# Side-chain preferences of a nanobody against NusB

A helical tyrosine, offering both an aromatic face and a hydrogen-bonding hydroxyl, lies among the glutamines and hydrophobic side chains of a site on NusB, a bacterial transcription antitermination protein. All structures and binding effects described here are computed estimates that only experiment could confirm.

Target sequence: MNNPSTPSARRKARRFTLQALYQWQLAGAAVSDIEAQFLANQDFAKVDREYFHDLLHGVLGQVKTLDEQLTPYLDRRVEELSQVEKAILRLGAFELKERQDVPYRVVINEGIELAKVFGAEDSFKYVNGVLDKLARQLRYAEASERRPRD

Starting nanobody: QVQLQESGGGLVQPGGSLRLSCAASGFTSGIQIMSWVRQAPGEGREWVSSIFVGGGATYYDDSVKGRFTIARDNVKNTLYLLMDSLKSDDTAVYYCTTFDFRATSGGGGEVWGQGTQVTVSS

Computed backbone of the complex, before any changes:
């Protein structure tokens, strides 16, 4: 019997990943230490733990590359982004780049939802704009196939 | 909603010591990490130190290692920063901050205290 991870379990993994990225951006602790603290102190019963692991290690393993890919679409320097916006954009950029099993529209929508919950009042509009532009670059084939017919 | 209130700042001579406090109140069960961040006049915010609530692991910016000690009283939900060997470069407003992951309807995110002034001058 196949028991694939649910969208809800993955959504919870993204929320924990956002928090972990936020902590790393402030403190710079080792990725394994941050992950261990979350696994020890948060309820992972309904969370996709493998997805949380992959997202956290994946983002932090290539932060410089992700920032470089985001930069052309930002209206300011990466250092000037709020910690929450920076974390959401890095997470979304990683999923667009490395998680081809997740449709790009889902990645963007999940980023918008994180921004609505945790960001400033209009952060979701900014996140949407940046990730949409990046998706057109990183997911060109998928984006071209899903364009509405005129 | 988590609320943070700092205290303990003041004027001190170089080489002196201060202890900052940050009282956490409200719904605090979701707090995993608490941090001190400082801002000197005309400069951006600079991370100083963090402590993990669950395991008590501590982290410090290189500029304060060996001089500052972060600690937390789990019973009182109070964060401390013990500052020794203070230098003029440590002059700043010190903020306590955390991330509130309790949010179910757009009220979560970064939580900051009002700040407490530390001035190191002869």
């Amino acid at each position: 019997m196949n028991n694939p991870s649910t969208p809800s379990a993955r959504r919870k993994a993204r929320r924990f990943t956002l928090q972990a990225l936020y902590q790393w951006q402030l403190a710079g602790a080792a990725v394994s230490d941050i992950e261990a603290q979350f696994l020890a102190n948060q309820d992972f019963a309904k969370v996709d733990r493998e997805y949380f692991h992959d997202l956290l290690h994946g983002v932090l393993g290539q932060v410089k590359t992700l920032d470089e890919q985001l930069t052309p679409y930002l209206d300011r320097r990466v250092e000037e982004l709020s910690q929450v916006e920076k974390a959401i954009l890095r997470l979304g950029a990683f999923e667009l780049k490395e998680r081809q099993d997740v449709p790009y529209r889902v990645v963007i929508n999940e980023g918008i939802e994180l921004a609505k919950v945790f960001g400033a009042e209009d952060s979701f509009k900014y996140v949407n704009g940046v990730l949409d532009k990046l998706a057109r670059q990183l997911r060109y084939a998928e984006a071209s196939e899903r364009r509405p017919r005129d | 909603q988590v609320q943070l209130q700092e205290s303990g700042g003041g004027l001190v001579q170089p080489g002196g010591s201060l202890r900052l406090s940050c009282a956490a109140s409200g719904f605090t069960s979701g707090i995993q990490i608490m941090s001190w961040v400082r801002q000197a006049p005309g400069e951006g915010r600079e991370w100083v130190s963090s402590i993990f609530v669950g395991g008590g692991a501590t982290y410090y910016d290189d500029s304060v290692k060996g001089r500052f000690t972060i600690a937390r009283d789990n019973v009182k939900n109070t964060l401390y920063l013990l500052m020794d060997s203070l230098k003029s470069d440590d002059t700043a407003v010190y903020y306590c901050t955390t991330f509130d992951f309790r949010a179910t309807s757009g009220g979560g995110g970064e939580v900051w205290g009002q700040g407490t002034q530390v001035t190191v001058s002869s």

Numbering runs sequentially along each chain and follows no antibody scheme. The tyrosine, target Y22, initially meets binder F99 and E110 in CDR3. Each mutant is made from, and compared with, the template, meaning the best design so far.

## 1. Q32->F/F99->L

This double mutant is level with the template by the score. In CDR1, F32 keeps the glutamine's contact with target Q19 and adds F38. In CDR3, L99 meets target Y22, V84 and F118, as phenylalanine does. Binder F101 also gains a backbone hydrogen bond to target R15, but the additions bring no net benefit and neither mutation is kept.

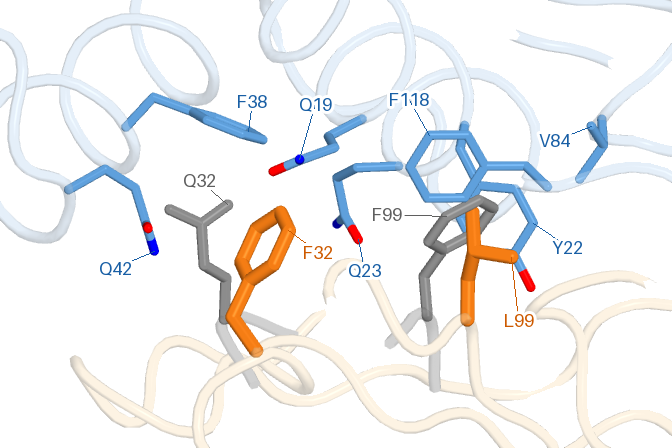
Q32->F/F99->L, with old side chains in gray, new ones in orange and target residues, including Q19, Y22, F38 and F118, in blue. Only one of the repeated predictions is pictured each time, with dashes for its possible hydrogen bonds; the text goes by what most predictions agree on, which may be fewer bonds.

## 2. A57->L/D100->W

The score does not separate this pair from the template. Leucine turns a glancing CDR2 contact with target Q37 into packing, while tryptophan in CDR3 only brushes target Q19 and F118. Binder F99 picks up target L18 and Q19 as binder F101 releases L18, suggesting that packing is mostly redistributed. The template stands.

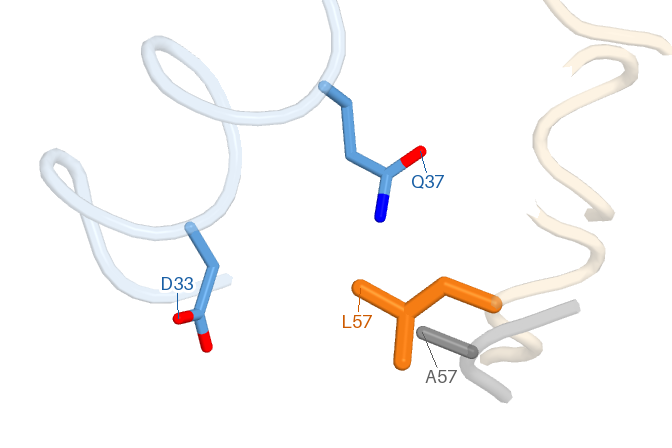
A57->L beside target D33 and Q37.

## 3. I33->L/F99->L

Together, the two leucines leave the score essentially unchanged. CDR1 position 33 rests against target Q23 with either isomer, and L99 exchanges target V84 for Q19 while holding Y22 and F118. Binder F101 gains a backbone hydrogen bond to target R15 but loses target L18. These shifts may offset one another, and neither mutation is retained.

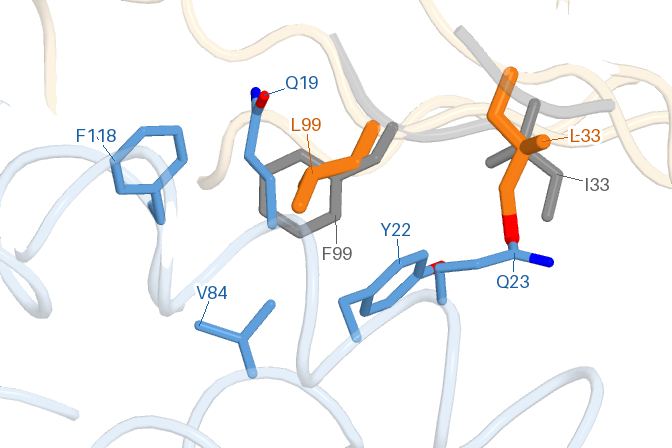
I33->L/F99->L with target Q19, Y22, Q23, V84 and F118.

## 4. Q32->Y

Tyrosine at this CDR1 position is on a par with glutamine by the score. It preserves the contact with target Q19 and reaches the target loop residue Q42, both packing and hydrogen bonding there. A surface hydrogen bond competes with water, which may be why it adds so little. The template keeps Q32.

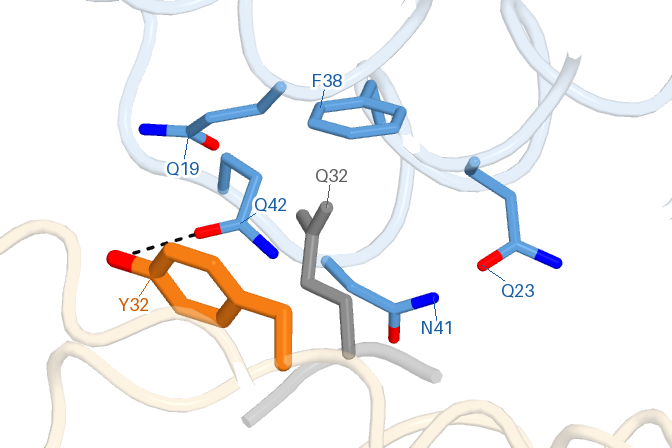
Q32->Y among target Q19, Q23, F38, N41 and Q42.

## 5. G54->D

This mutant is inferior by the score and is dropped. The CDR2 glycine only grazes target N41, and with aspartate the nanobody cannot be placed reliably. The loop may need glycine's backbone freedom or have no room for a carboxylate, but there are no dependable new contacts to decide the matter.

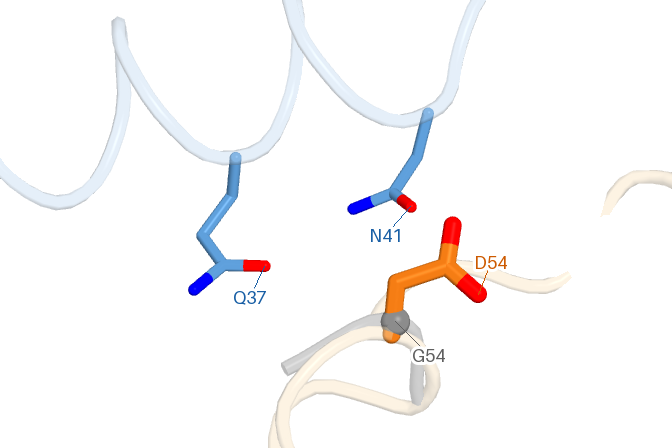
G54->D, laid onto the template's pose, near target Q37 and N41.

## 6. G55->N

Asparagine makes no appreciable difference to the score and is not adopted. This CDR2 glycine lightly touches target Q37 and N41, whereas N55 finds no consistent partner, and binder F101 loses its contact with target L18. Position 55 seems more permissive than its neighbour, although the two receive different replacements.

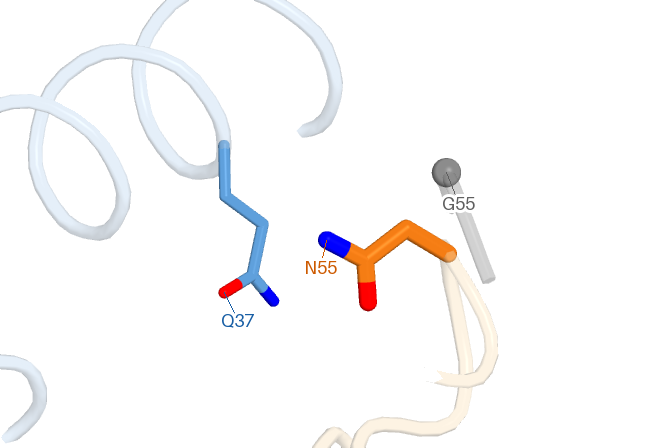
G55->N near target Q37.

## 7. E110->L

By the score, the leucine mutant is far inferior. In the template, this CDR3 glutamate lies against target Y22 and hydrogen bonds to it; the mutant has no trustworthy docked arrangement. Leucine could supply packing but its side chain cannot accept a hydrogen bond, so polarity or charge is probably needed here. E110 stays.

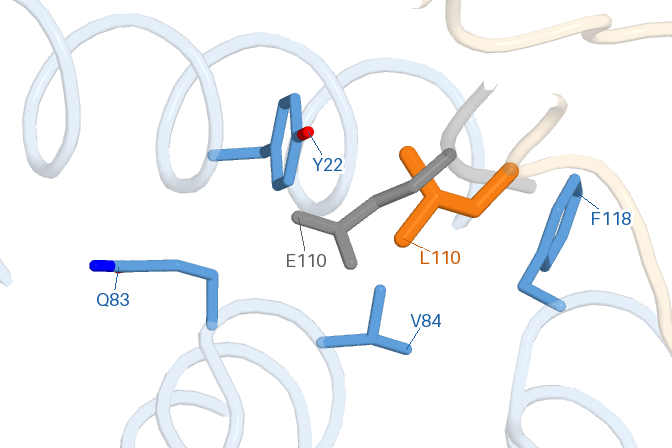
E110->L with target Y22, Q83, V84 and F118.

## 8. G107->I

The mutant and the template score about equally. Glycine in CDR3 skims target V117, and isoleucine extends that light contact to target F118 and G119 without settling against them. Binder F101 meanwhile loses target L18. The added hydrophobic bulk apparently finds no pocket to fill, and glycine is retained.

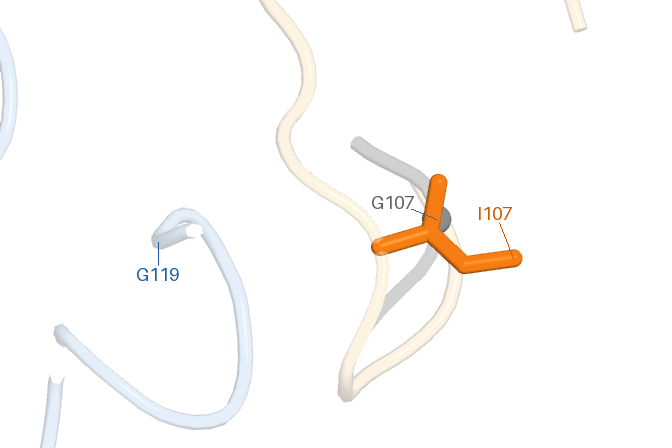
G107->I near target G119, with the old binder laid onto the new pose.

## 9. F52->I

Isoleucine is superior by the score, and this mutant becomes the template. Both side chains pack from CDR2 against target Q23 and Q37, and the hydrogen bond from binder E110 to target Y22 is lost, so the contacts do not explain the gain. A compact branched side chain may simply fit these helical glutamines better than a ring. The result also suggests that E110 contributes more than that one hydrogen bond.

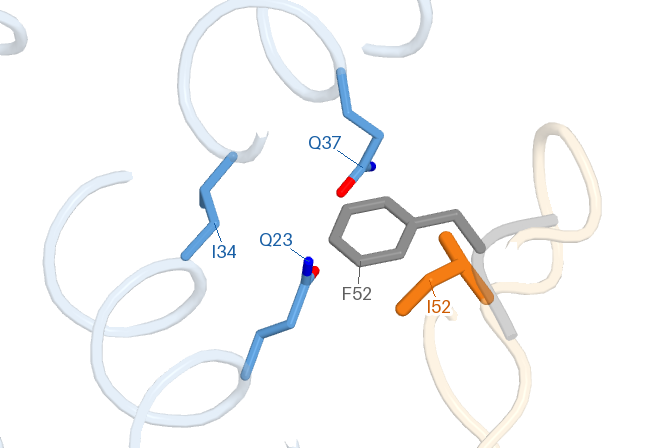
F52->I with target Q23, I34 and Q37.

## 10. T104->Y

Against the new template, this mutation is neutral by the score. Threonine in CDR3 makes only marginal contact with target V117, and tyrosine is just as marginal against target R15 and V117. A backbone hydrogen bond between binder G106 and target K116 disappears without evident cost. Position 104 appears peripheral, and threonine remains.

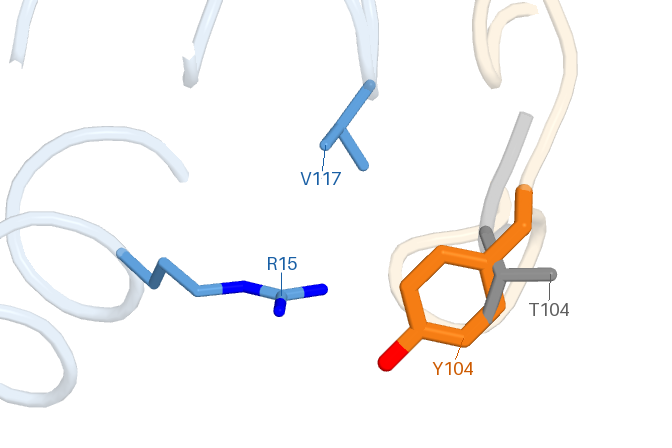
T104->Y beside target R15 and V117.

## 11. I33->F/F101->M

This pair is far superior by the score, and both mutations enter the template. In CDR1, I33 by now contacts target Y22 and Q23; phenylalanine keeps both and reaches L26 and A27, a helical turn further along. In CDR3, F101 lies against target L18, Q19, Y22 and F118, with a backbone hydrogen bond to R15, whereas methionine settles against target F16, Q19, F38 and Q42.

The neighbours adjust as well. Binder F99 takes up target L18 and Q19, binder Q32 gains target Q42, and binder I52 loses target Q23. Wider coverage of hydrophobic surface plausibly underlies the gain, but this mutant alone cannot divide the credit between its mutations.

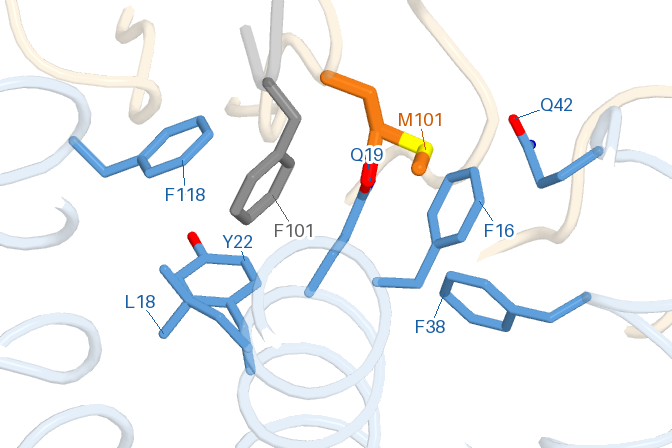
F101->M among target F16, L18, Q19, Y22, F38, Q42 and F118.

## 12. M101->N

Asparagine is comparable to methionine by the score. The packing against target F16, Q19, F38 and Q42 gives way to faint contact with Q19 and F118, and binder A103 also loses target F118. That so much can go at so little cost suggests that methionine's contacts are dispensable in this background. The template nevertheless keeps M101, since the mutant offers no advantage.

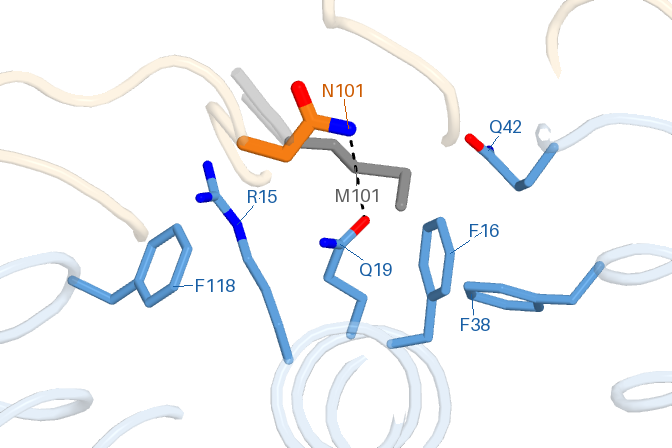
M101->N with target R15, F16, Q19, F38, Q42 and F118.

## 13. S105->A

Removing this CDR3 hydroxyl leaves the score about where it is. Serine and alanine both sit at the fringe of target K116 and V117, so the hydroxyl seems to do little at the interface. The mutation is not carried forward.

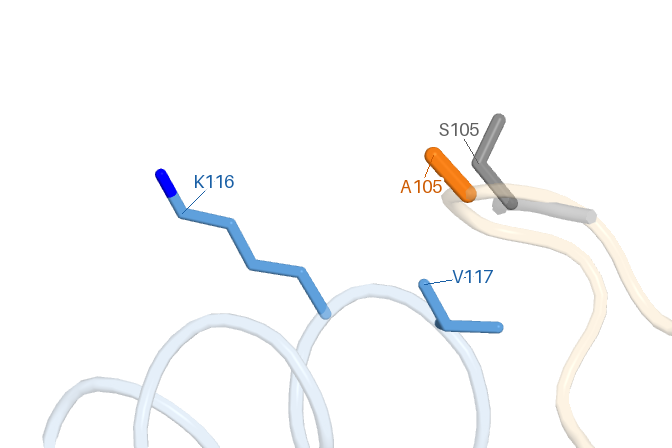
S105->A near target K116 and V117.

## 14. F99->S

Serine proves far inferior by the score and is rejected. The CDR3 phenylalanine spans target L18, Q19, Y22, V84 and F118, linking helical segments that are distant in sequence. With serine, no reliable binding arrangement is predicted. A small polar side chain presumably leaves this largely hydrophobic patch unfilled.

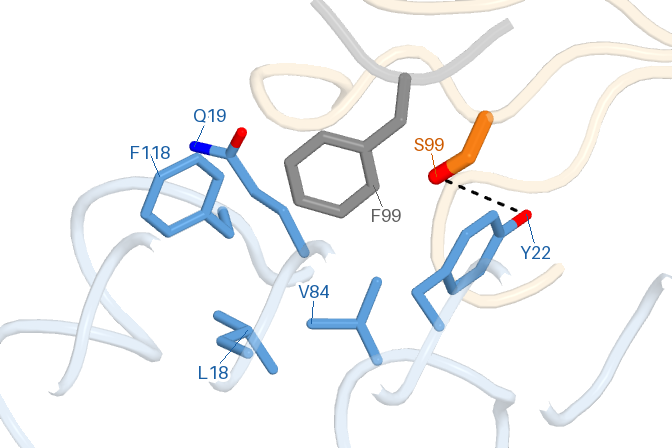
F99->S with target L18, Q19, Y22, V84 and F118.

## 15. F33->Q

The glutamine mutant is inferior by the score, so F33 stays. Of the ring's contacts with target Y22, Q23, L26 and A27, only Q23 survives. A flexible amide probably covers this stretch of helix poorly. Together with the tolerance of M101->N, this points to F33 as the likelier source of the gain in mutant 11, although I33->F is not tested alone.

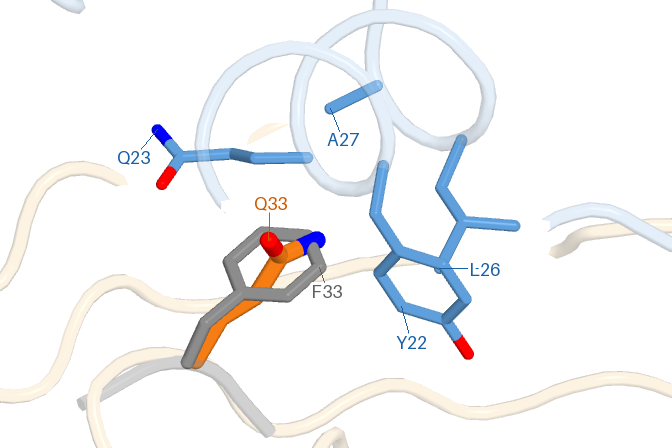
F33->Q beside target Y22, Q23, L26 and A27.

## 16. F99->L

On its own, this CDR3 mutation is superior by the score and joins the template. Leucine holds target Q19, Y22 and F118 but gives up L18 and V84. Binder E110 now packs against target V84 and loses its hydrogen bond to target Y22, which has re-formed in the preceding template. Also lost are the contact of binder Q32 with target Q42 and a backbone hydrogen bond between binder G109 and target F118.

These changes, mostly losses, do not account for the improvement. The same mutation brings no gain in mutants 1 and 3, where it has partner mutations and an earlier background. The smaller side chain may therefore help only once the surrounding positions have changed.

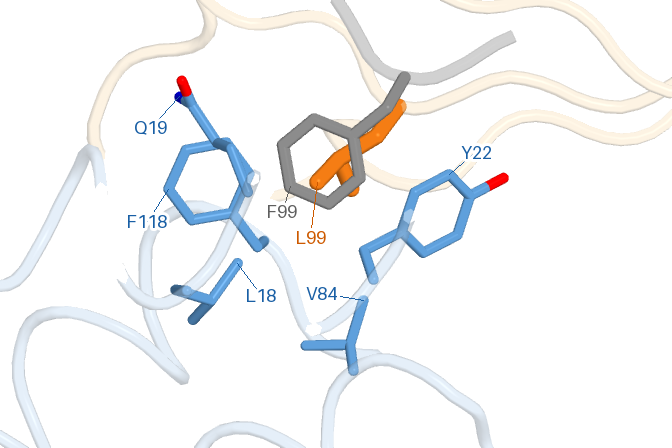
F99->L with target L18, Q19, Y22, V84 and F118.

## The final design and what NusB wants

Mutant 16 is the best design overall. It carries I33->F/F52->I/F99->L/F101->M, is far superior to the starting nanobody by the score, and has a confidently predicted interface.

Final sequence: QVQLQESGGGLVQPGGSLRLSCAASGFTSGIQFMSWVRQAPGEGREWVSSIIVGGGATYYDDSVKGRFTIARDNVKNTLYLLMDSLKSDDTAVYYCTTLDMRATSGGGGEVWGQGTQVTVSS

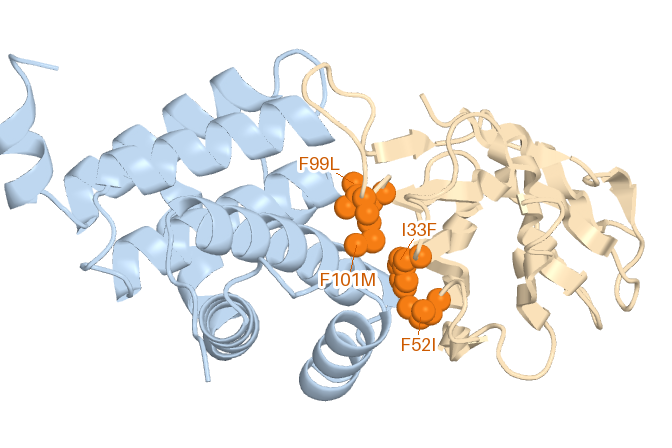
The whole final complex, with the target in pale blue, the binder in pale orange and side chains that differ from the start as orange spheres.

The predictions favor hydrophobic coverage around target Y22 from both CDR1 and CDR3. Binder position 33 does best with an aromatic ring that extends to target L26 and A27. Position 99 needs a sizeable hydrophobic side chain against target Y22 and F118, with leucine preferred in the final background. In CDR2, isoleucine is favored over phenylalanine at position 52, beside target Q37. Binder W47 and Y59 complete the packing around target L26, A27 and A29, although neither is varied.

Glutamate is favored over leucine at binder position 110, even though its hydrogen bond to target Y22 comes and goes. Position 101 accepts either methionine or asparagine. In the final model, CDR3 also makes backbone hydrogen bonds to target R15, Q19, K116 and F118.

The predictions argue against serine at binder position 99, leucine at 110, glutamine at 33 and aspartate at 54. They show no reward for the larger side chains tried at 32, 55, 57, 100, 104 and 107, and instead favor a well-fitted hydrophobic core with E110 and G54 left in place.